Interviewer: A tryptophan stands out on the helical surface of this target, a sigma factor from Micromonosporaceae.

The target sequence is: MTDRYPAPPEGFADFVTARSAALLRSAWLLTGDAGRAEDLLQTVLAGAWRRWSTVVAAGHPEAYLRRALFTTYVSWWRRPVAGRVPGRHATGGHRTR

The starting minibinder, 78 residues long, is: DRERRRELERLLARLERERDRLERIMERYAEVLFALEDEDDEAARERRERIYEAYIAAHKEAIRVNRKINIVERLLAQ

This is the structural model for those sequences.
């Protein structure tokens, strides 16, 4: 009797199992980097988990998720660099054009 | 100074419009690439390759514009 965690939405786990490889390829195409592609896909799937009935009712879950990959990716690069963000230390400053 | 601030605000608005334009271009290229994924012939493969190169070029330009936006925003916050 350890059913304290909410169950995933009906059909979500099966969809992810069937489609995650294709969605990961879409994420890799957008980001150009395998690690960022994995992070992007996980973020988008977490959002889809919350909205799964809406996604299914629309009838095109693959297209919905690919658009979510793009809009989420755009929001990531707009953020300014902060001290604890992923990335390399700047080693020097040069004036550039 | 008020003149310098106005110039920075005008520059920011111009850069934001350019970022928006580049992001729309990137989205259109990405949509075409997703649609072409299932095409098997050599012409489709060559087209995908050209469109991917264009997507990457627009992406790099959008990053460059966004860096300028961040700099201008920091100057305006002073």
């Amino acid at each position: 009797m350890t059913d304290r965690y909410p169950a995933p939405p009906e059909g979500f786990a099966d969809f992810v199992t069937a489609r995650s490889a294709a969605l990961l390829r879409s994420a890799w195409l957008l980001t150009g980097d395998a690690g960022r592609a994995e992070d992007l896909l996980q973020t988008v799937l977490a959002g889809a988990w919350r909205r799964w009935s809406t996604v299914v009712a629309a009838g095109h879950p693959e297209a919905y998720l690919r658009r979510a990959l793009f809009t989420t990716y755009v929001s990531w690069w707009r953020r300014p660099v902060a001290g604890r963000v992923p990335g390399r230390h700047a080693t020097g400053g040069h004036r550039t054009r | 100074d008020r003149e310098r601030r106005r110039e920075l605000e005008r520059l920011l608005a111009r850069l934001e419009r350019e970022r928006d334009r580049l992001e729309r271009i990137m989205e259109r290229y990405a949509e075409v690439l997703f649609a072409l994924e299932d095409e098997d012939d050599e012409a489709a493969r060559e087209r995908r390759e050209r469109i991917y190169e264009a997507y990457i070029a627009a992406h790099k330009e959008a990053i460059r514009v966004n860096r300028k936006i961040n700099i201008v925003e920091r100057l305006l916050a002073q």

How do they meet?

Designer: Two binder helices cover the target's Trp77, Phe70, Leu29 and Leu30, with arginines around the edges. All structures and binding effects here are model predictions, and experiments might disagree.

Interviewer: Take D20Q+F34V. The binder's Asp20 forms a salt bridge with the target's Arg78, and Phe34 lies against the target's Ser26, Leu30 and Arg66.

Designer: Predicted binding is greatly reduced. The binder shifts, Gln20 finds no steady partner, Val34 reaches only Arg66, and the binder's Asn70 leaves the target's Pro80. Both the lost charge and the smaller side chain probably cost something.

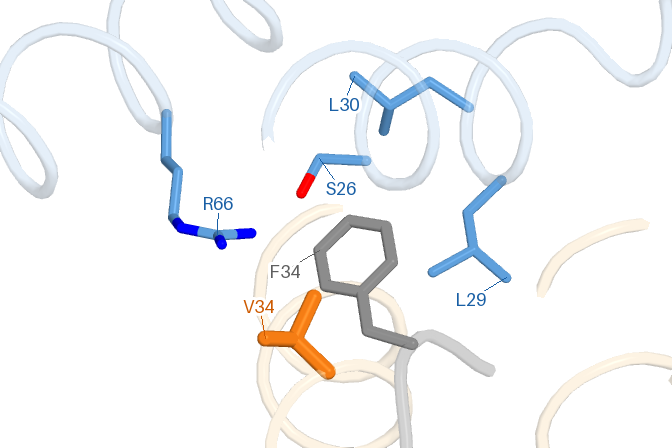
F34V near the target's Ser26, Leu30 and Arg66, with the old side chain gray, the new one orange and target residues blue. Here and below, any dashes link polar atoms that lie close in one sampled model; a bond that most other predictions lack is treated as absent in the text.

Interviewer: What about F34A+Y55I+N66I? Besides Phe34, this replaces Tyr55, which touches the target's Leu30 and hydrogen-bonds to its backbone, and Asn66, which rests on the target's Trp77 and Arg78.

Designer: That is computed to be highly unfavorable, with no reliable placement of the binder. Removing both aromatic rings may leave Leu30 uncovered, though the three effects cannot be separated.

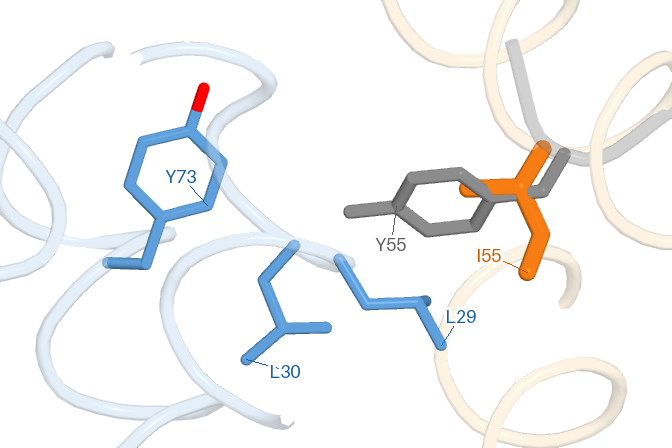
Y55I, overlaid on the earlier pose, near the target's Leu29, Leu30 and Tyr73.

Interviewer: E23R+E27Y changes two glutamates. Glu23 lies on the target's Val74 and Trp77 and pairs with Arg78; Glu27 lies on its Phe70 and pairs with Arg67.

Designer: The variant is predicted to bind far worse, and its position is uncertain. Trading both salt bridges for bulkier groups, one positive, plausibly suits this arginine-rich edge poorly.

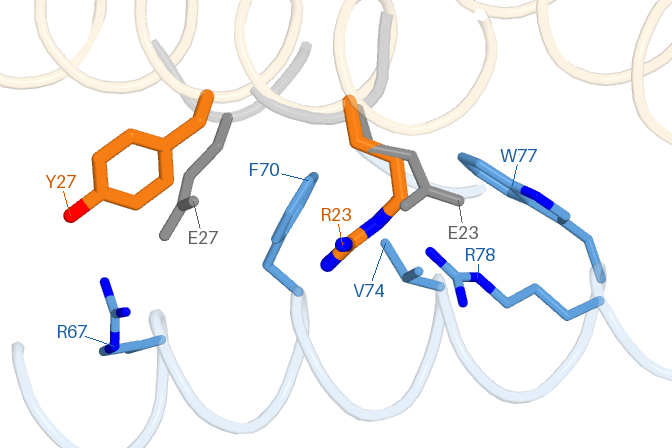
E23R+E27Y, overlaid on the earlier pose, near the target's Arg67, Phe70, Val74 and Arg78.

Interviewer: And F34W+Y52H? Phe34 contacts the target's Ser26, Leu30 and Arg66, while Tyr52 leans on its Leu29.

Designer: Predicted binding is improved, and this becomes the working design. Trp34 keeps those neighbors and adds a hydrogen bond to the Ser26 backbone, while His52 only grazes Leu29. Tryptophan's ring NH, which phenylalanine lacks, is a likely contributor, although the substitutions come together.

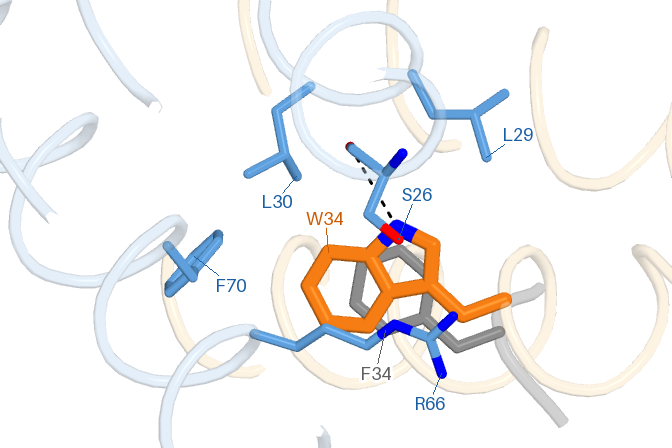
F34W among the target's Ser26, Leu30 and Arg66.

Interviewer: In M26I+E31D, the original methionine touches the target's Phe70 and Trp77, and the glutamate forms a salt bridge with its Arg67.

Designer: By the model, this variant is much less likely to bind, and no dependable pose emerges. Both replacements have less reach, and branched isoleucine may fit between aromatic rings less easily than flexible methionine.

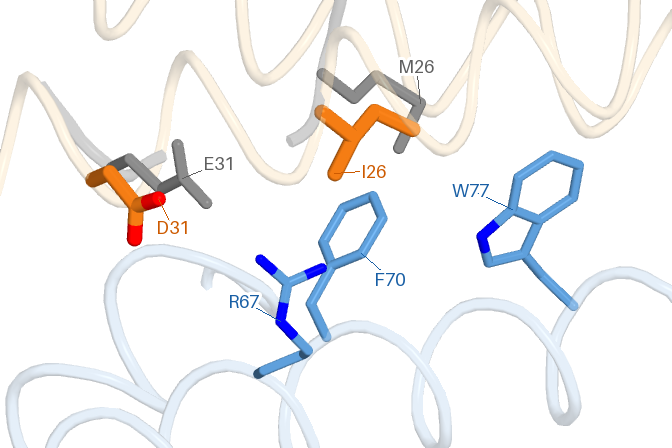
M26I+E31D, overlaid on the earlier pose, near the target's Arg67, Phe70 and Trp77.

Interviewer: How does W34Y+Y55I fare? Trp34 and Tyr55 both touch the target's Leu30, and they hydrogen-bond to the backbone at Ser26 and Leu30, respectively.

Designer: It is far inferior by the score, without a trustworthy arrangement. Isoleucine cannot supply Tyr55's hydrogen bond, and tyrosine at 34 puts its donor in a different place from tryptophan's. Either could matter.

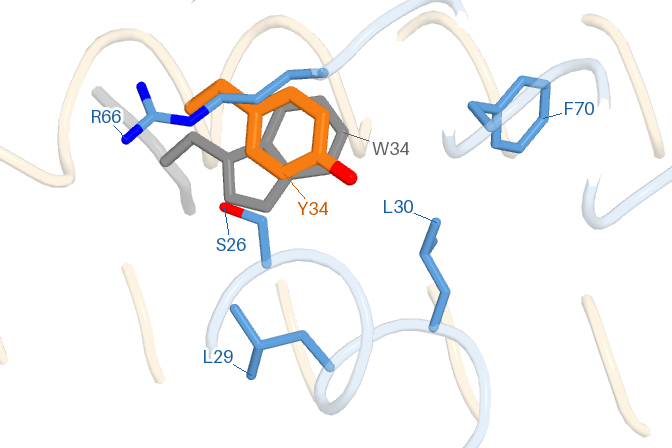
W34Y near the target's Ser26, Leu30 and Arg66.

Interviewer: W34D+H59L replaces that same tryptophan along with His59, which hydrogen-bonds to the target's Tyr73 and touches both it and Trp77.

Designer: Predicted binding is sharply reduced, and the model cannot place the binder confidently. Aspartate might seem suited to the target's Arg66, but it gives up a broad packing surface, while leucine cannot hydrogen-bond to Tyr73.

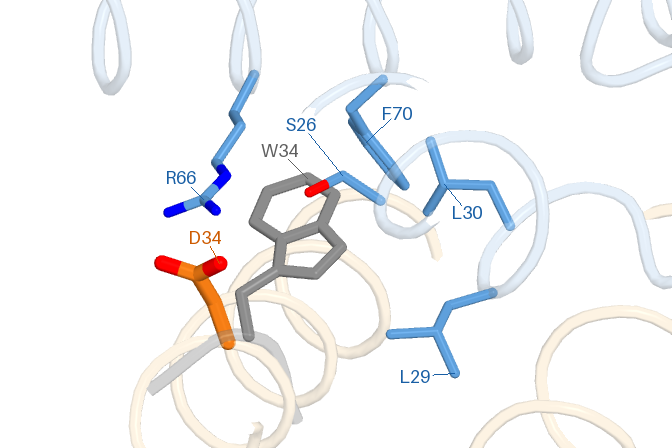
W34D, overlaid on the earlier pose, near the target's Ser26, Leu30 and Arg66.

Interviewer: Consider E27D+A30V+E37Y+Y55W. Glu27 contacts the target's Arg67 and Phe70, and Glu37 pairs with its Arg25. The binder's Ala30 brushes the target's Leu30, where Tyr55 packs and hydrogen-bonds.

Designer: The combination is computed to be strongly unfavorable. With no settled pose, I can only suspect that losing Tyr55's hydroxyl and adding bulk disturb the fit.

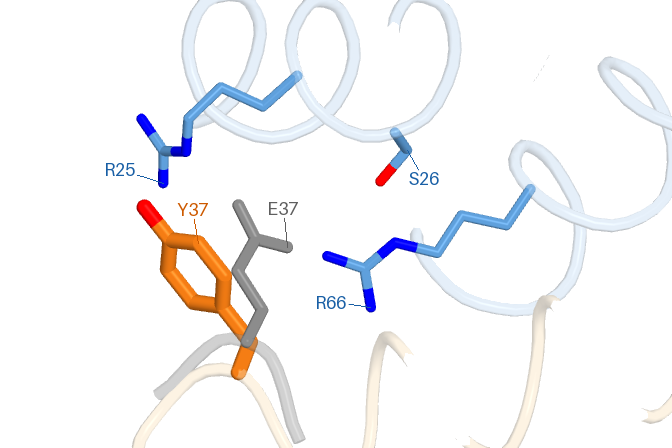
E37Y, overlaid on the earlier pose, near the target's Arg25, Ser26 and Arg66.

Interviewer: What happens with E27R+Y55E? Again, Glu27 pairs with the target's Arg67, and Tyr55 holds its Leu30.

Designer: This variant is predicted to bind much worse and has no convincing pose. Glutamate at 55 would put a charge against a hydrophobic patch, and Arg27 would face another arginine. This pair alone cannot tell us which matters.

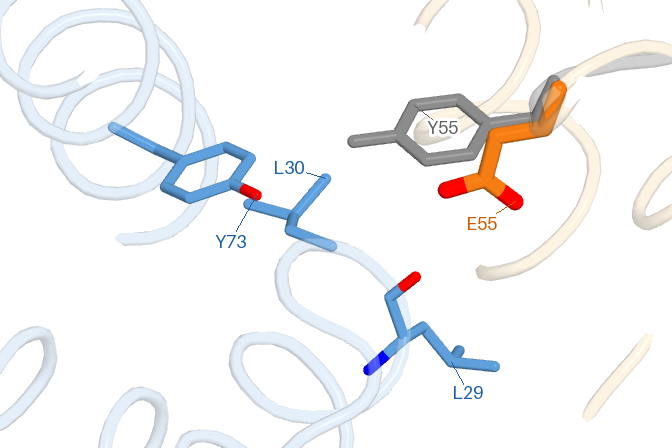
Y55E, overlaid on the earlier pose, near the target's Leu29, Leu30 and Tyr73.

Interviewer: In E9Q+E23V+R74I, the binder's Glu9 and Arg74 have no steady target contact. Glu23 touches the target's Val74 and Trp77 and forms a salt bridge with Arg78.

Designer: The variant is superior by the score and becomes the working design. Val23 packs against the target's Phe70, Val74 and Trp77, while Gln9 and Ile74 still lack partners. The pose shifts: His52 settles on the target's Leu29, and Trp34 and Asn66 lose their hydrogen bonds to its Ser26 and Arg78 backbone. A compact hydrophobic group probably suits this patch, though the other substitutions may contribute.

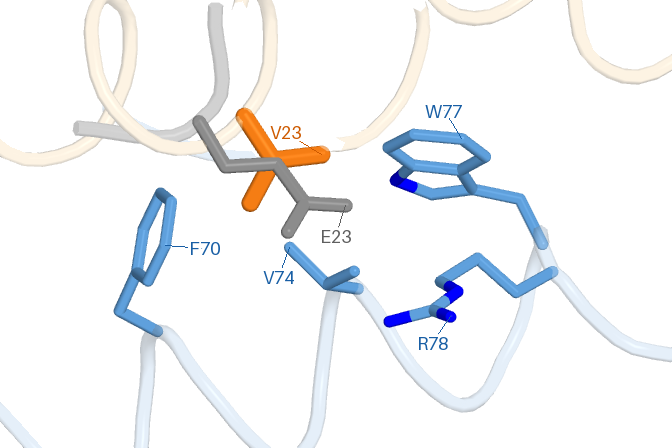
E23V beside the target's Phe70, Val74, Trp77 and Arg78.

Interviewer: V23Y+M26K changes that valine and Met26, both of which touch the target's Phe70 and Trp77.

Designer: Binding is much less likely, by the model, and the pose is unresolved. Tyrosine may crowd the space valine fills, and lysine brings a charge into nonpolar surroundings.

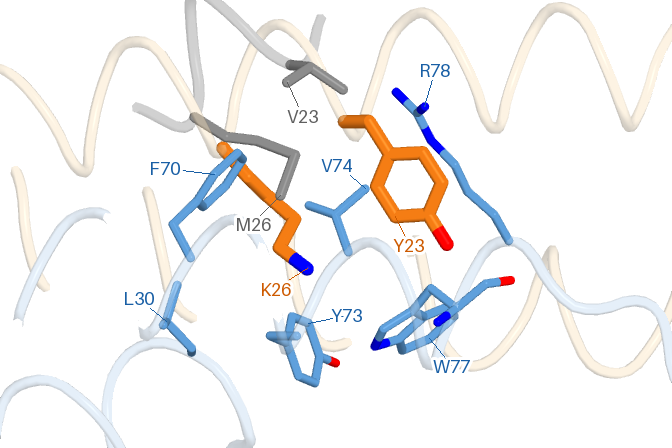
V23Y+M26K near the target's Phe70, Val74 and Trp77.

Interviewer: What of R19A+I25E+E27R+E37Q? Arg19 lies against the target's like-charged Arg78, and Ile25 has no steady partner. Glu27 contacts the target's Arg67 and Phe70, and Glu37 pairs with its Arg25.

Designer: This is computed to be favorable, so it is the new working design. Ala19 hardly touches Arg78, probably easing repulsion, and Glu25 makes no steady contact. Arg27 packs against Arg67 and Phe70 despite the like charge. Gln37 hydrogen-bonds to the target's Ser26 and Ala22 backbone, while the binder's Asp38 takes over Arg25. Trp34 regains its hydrogen bond, though Val23 leaves Trp77.

No single substitution can take the credit. Since Arg27 is tolerated here, Y55E looks the likelier problem in E27R+Y55E.

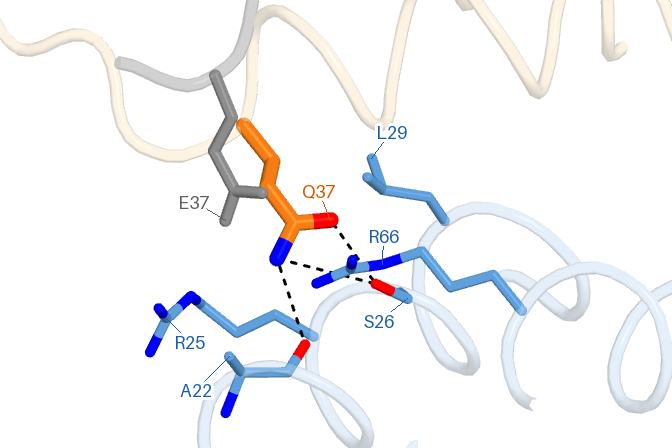
E37Q beside the target's Ala22, Arg25 and Ser26.

Interviewer: With E16L+I51T, the original Glu16 just brushes the target's Arg78, and Ile51 has no steady target contact.

Designer: Predicted binding is heavily reduced, with no reliable pose. Such sparse contacts do not explain the result.

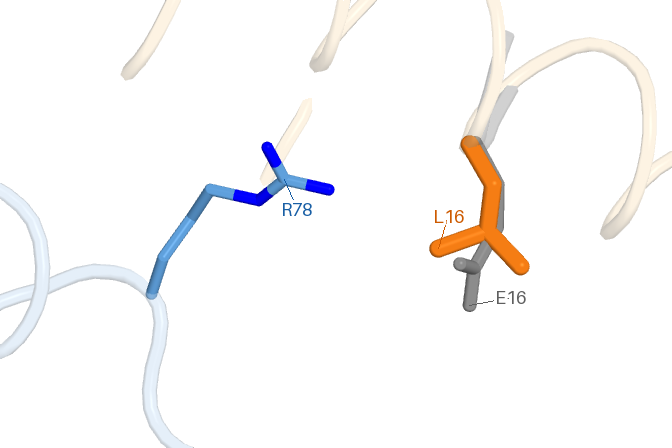
E16L, overlaid on the earlier pose, near the target's Arg78.

Interviewer: And A30I+R48F+E73R? The binder's Ala30 grazes the target's Leu30 and Phe70, Arg48 has no steady partner, and Glu73 skims the target's Val81.

Designer: Predicted binding is essentially unchanged, so the working design stays. Ile30 packs against the target's Leu29, Leu30 and Phe70, Phe48 and Gln37 reach Leu29, and Arg73 brushes the target's Arg79 and Pro80. However, Gln37 and His52 lose their hydrogen bonds to the Ala22 and Leu29 backbone, which may cancel the added packing.

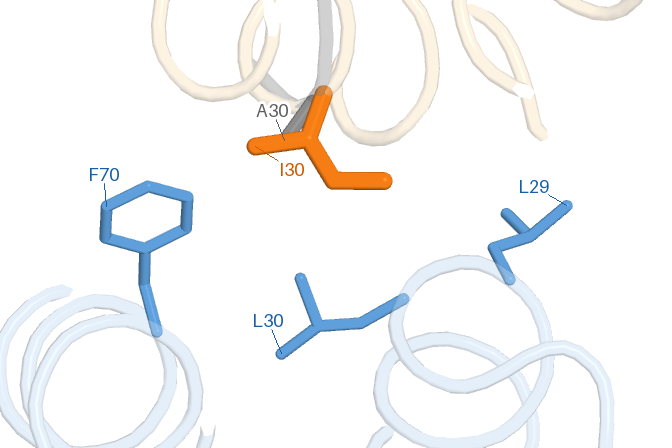
A30I beside the target's Leu29, Leu30 and Phe70.

Interviewer: W34V+H52V+H59V replaces rings that hydrogen-bond to the target: Trp34 to the Ser26 backbone, His52 to the Leu29 backbone, and His59 to Tyr73. His52 also rests on the target's Trp28.

Designer: The variant is far inferior by the score and cannot be placed with confidence. Valine has neither the reach nor the polar atoms of these rings, so packing and hydrogen bonds are probably lost together.

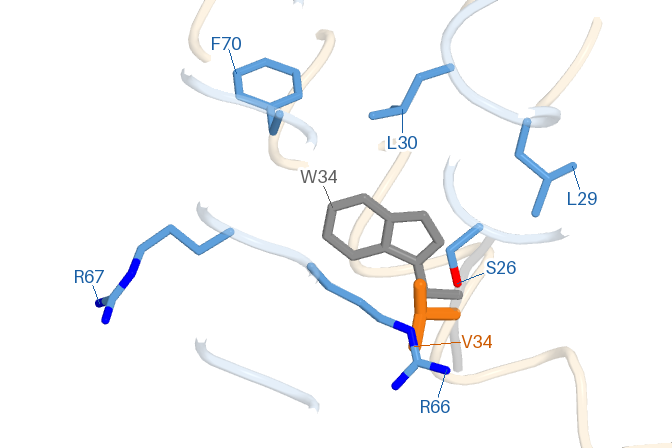
W34V, overlaid on the earlier pose, near the target's Ser26, Leu30 and Arg66.

Interviewer: Take E16N+D20N+L33R+Y55W. Glu16 brushes the target's Arg78, and Asp20 forms a salt bridge with it. Leu33 grazes the target's Leu29, and Tyr55 holds its Leu30.

Designer: It is predicted to bind far worse, with an uncertain pose. Neutralizing the acids near Arg78, placing a charge beside Leu29 and losing Tyr55's hydroxyl could each contribute.

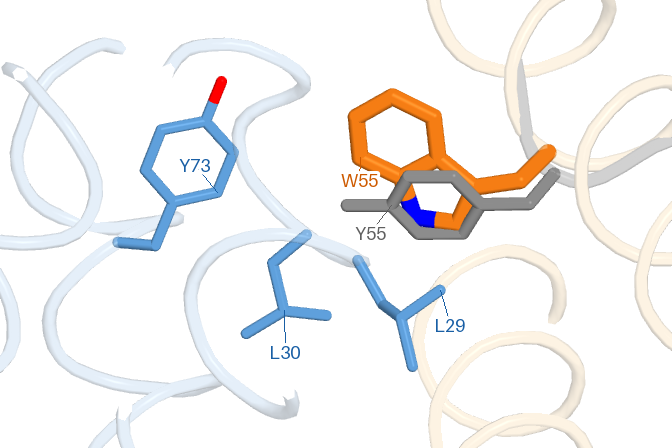
Y55W, overlaid on the earlier pose, near the target's Leu29, Leu30 and Tyr73.

Interviewer: Which design comes out best overall?

Designer: The one combining F34W+Y52H, E9Q+E23V+R74I and R19A+I25E+E27R+E37Q. It has a confidently modelled interface and is predicted to bind far better than the start.

Its sequence is: DRERRRELQRLLARLEREADRLVREMRRYAEVLWALQDEDDEAARERRERIHEAYIAAHKEAIRVNRKINIVEILLAQ

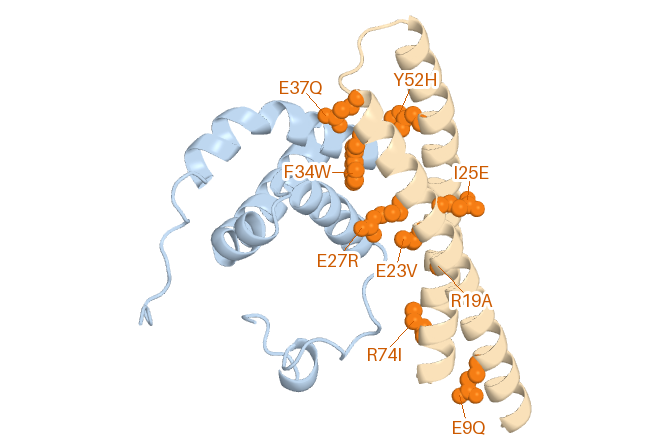
The whole final complex, with the target pale blue, the binder pale orange and side chains that differ from the start as orange spheres.

Interviewer: What does this target want from a binder?

Designer: Around the target's Ser26, Leu29, Leu30 and Tyr73, the predictions favor rings that both pack and hydrogen-bond: the binder's Trp34, His52, Tyr55 and His59. On the target's Phe70, Val74 and Trp77 patch, they favor compact Val23 and flexible Met26, with the binder's Ala62, Ile63 and Asn66 also covering Trp77.

At the edges, the favored design pairs Asp20 and Asp38 with the target's Arg78 and Arg25, has a small neutral residue at 19, and uses Gln37 for hydrogen bonds. Not every salt bridge seems necessary, since the binder's position 27 accepts a long side chain of either charge.

The predictions argue against small residues at binder positions 34 and 59, replacing Tyr55, shortening or charging Met26, and neutralizing Asp20. Those warnings all come from combined substitutions, so each is an inference. Extra hydrophobic packing shows no predicted benefit where hydrogen bonds to the target's backbone are lost with it.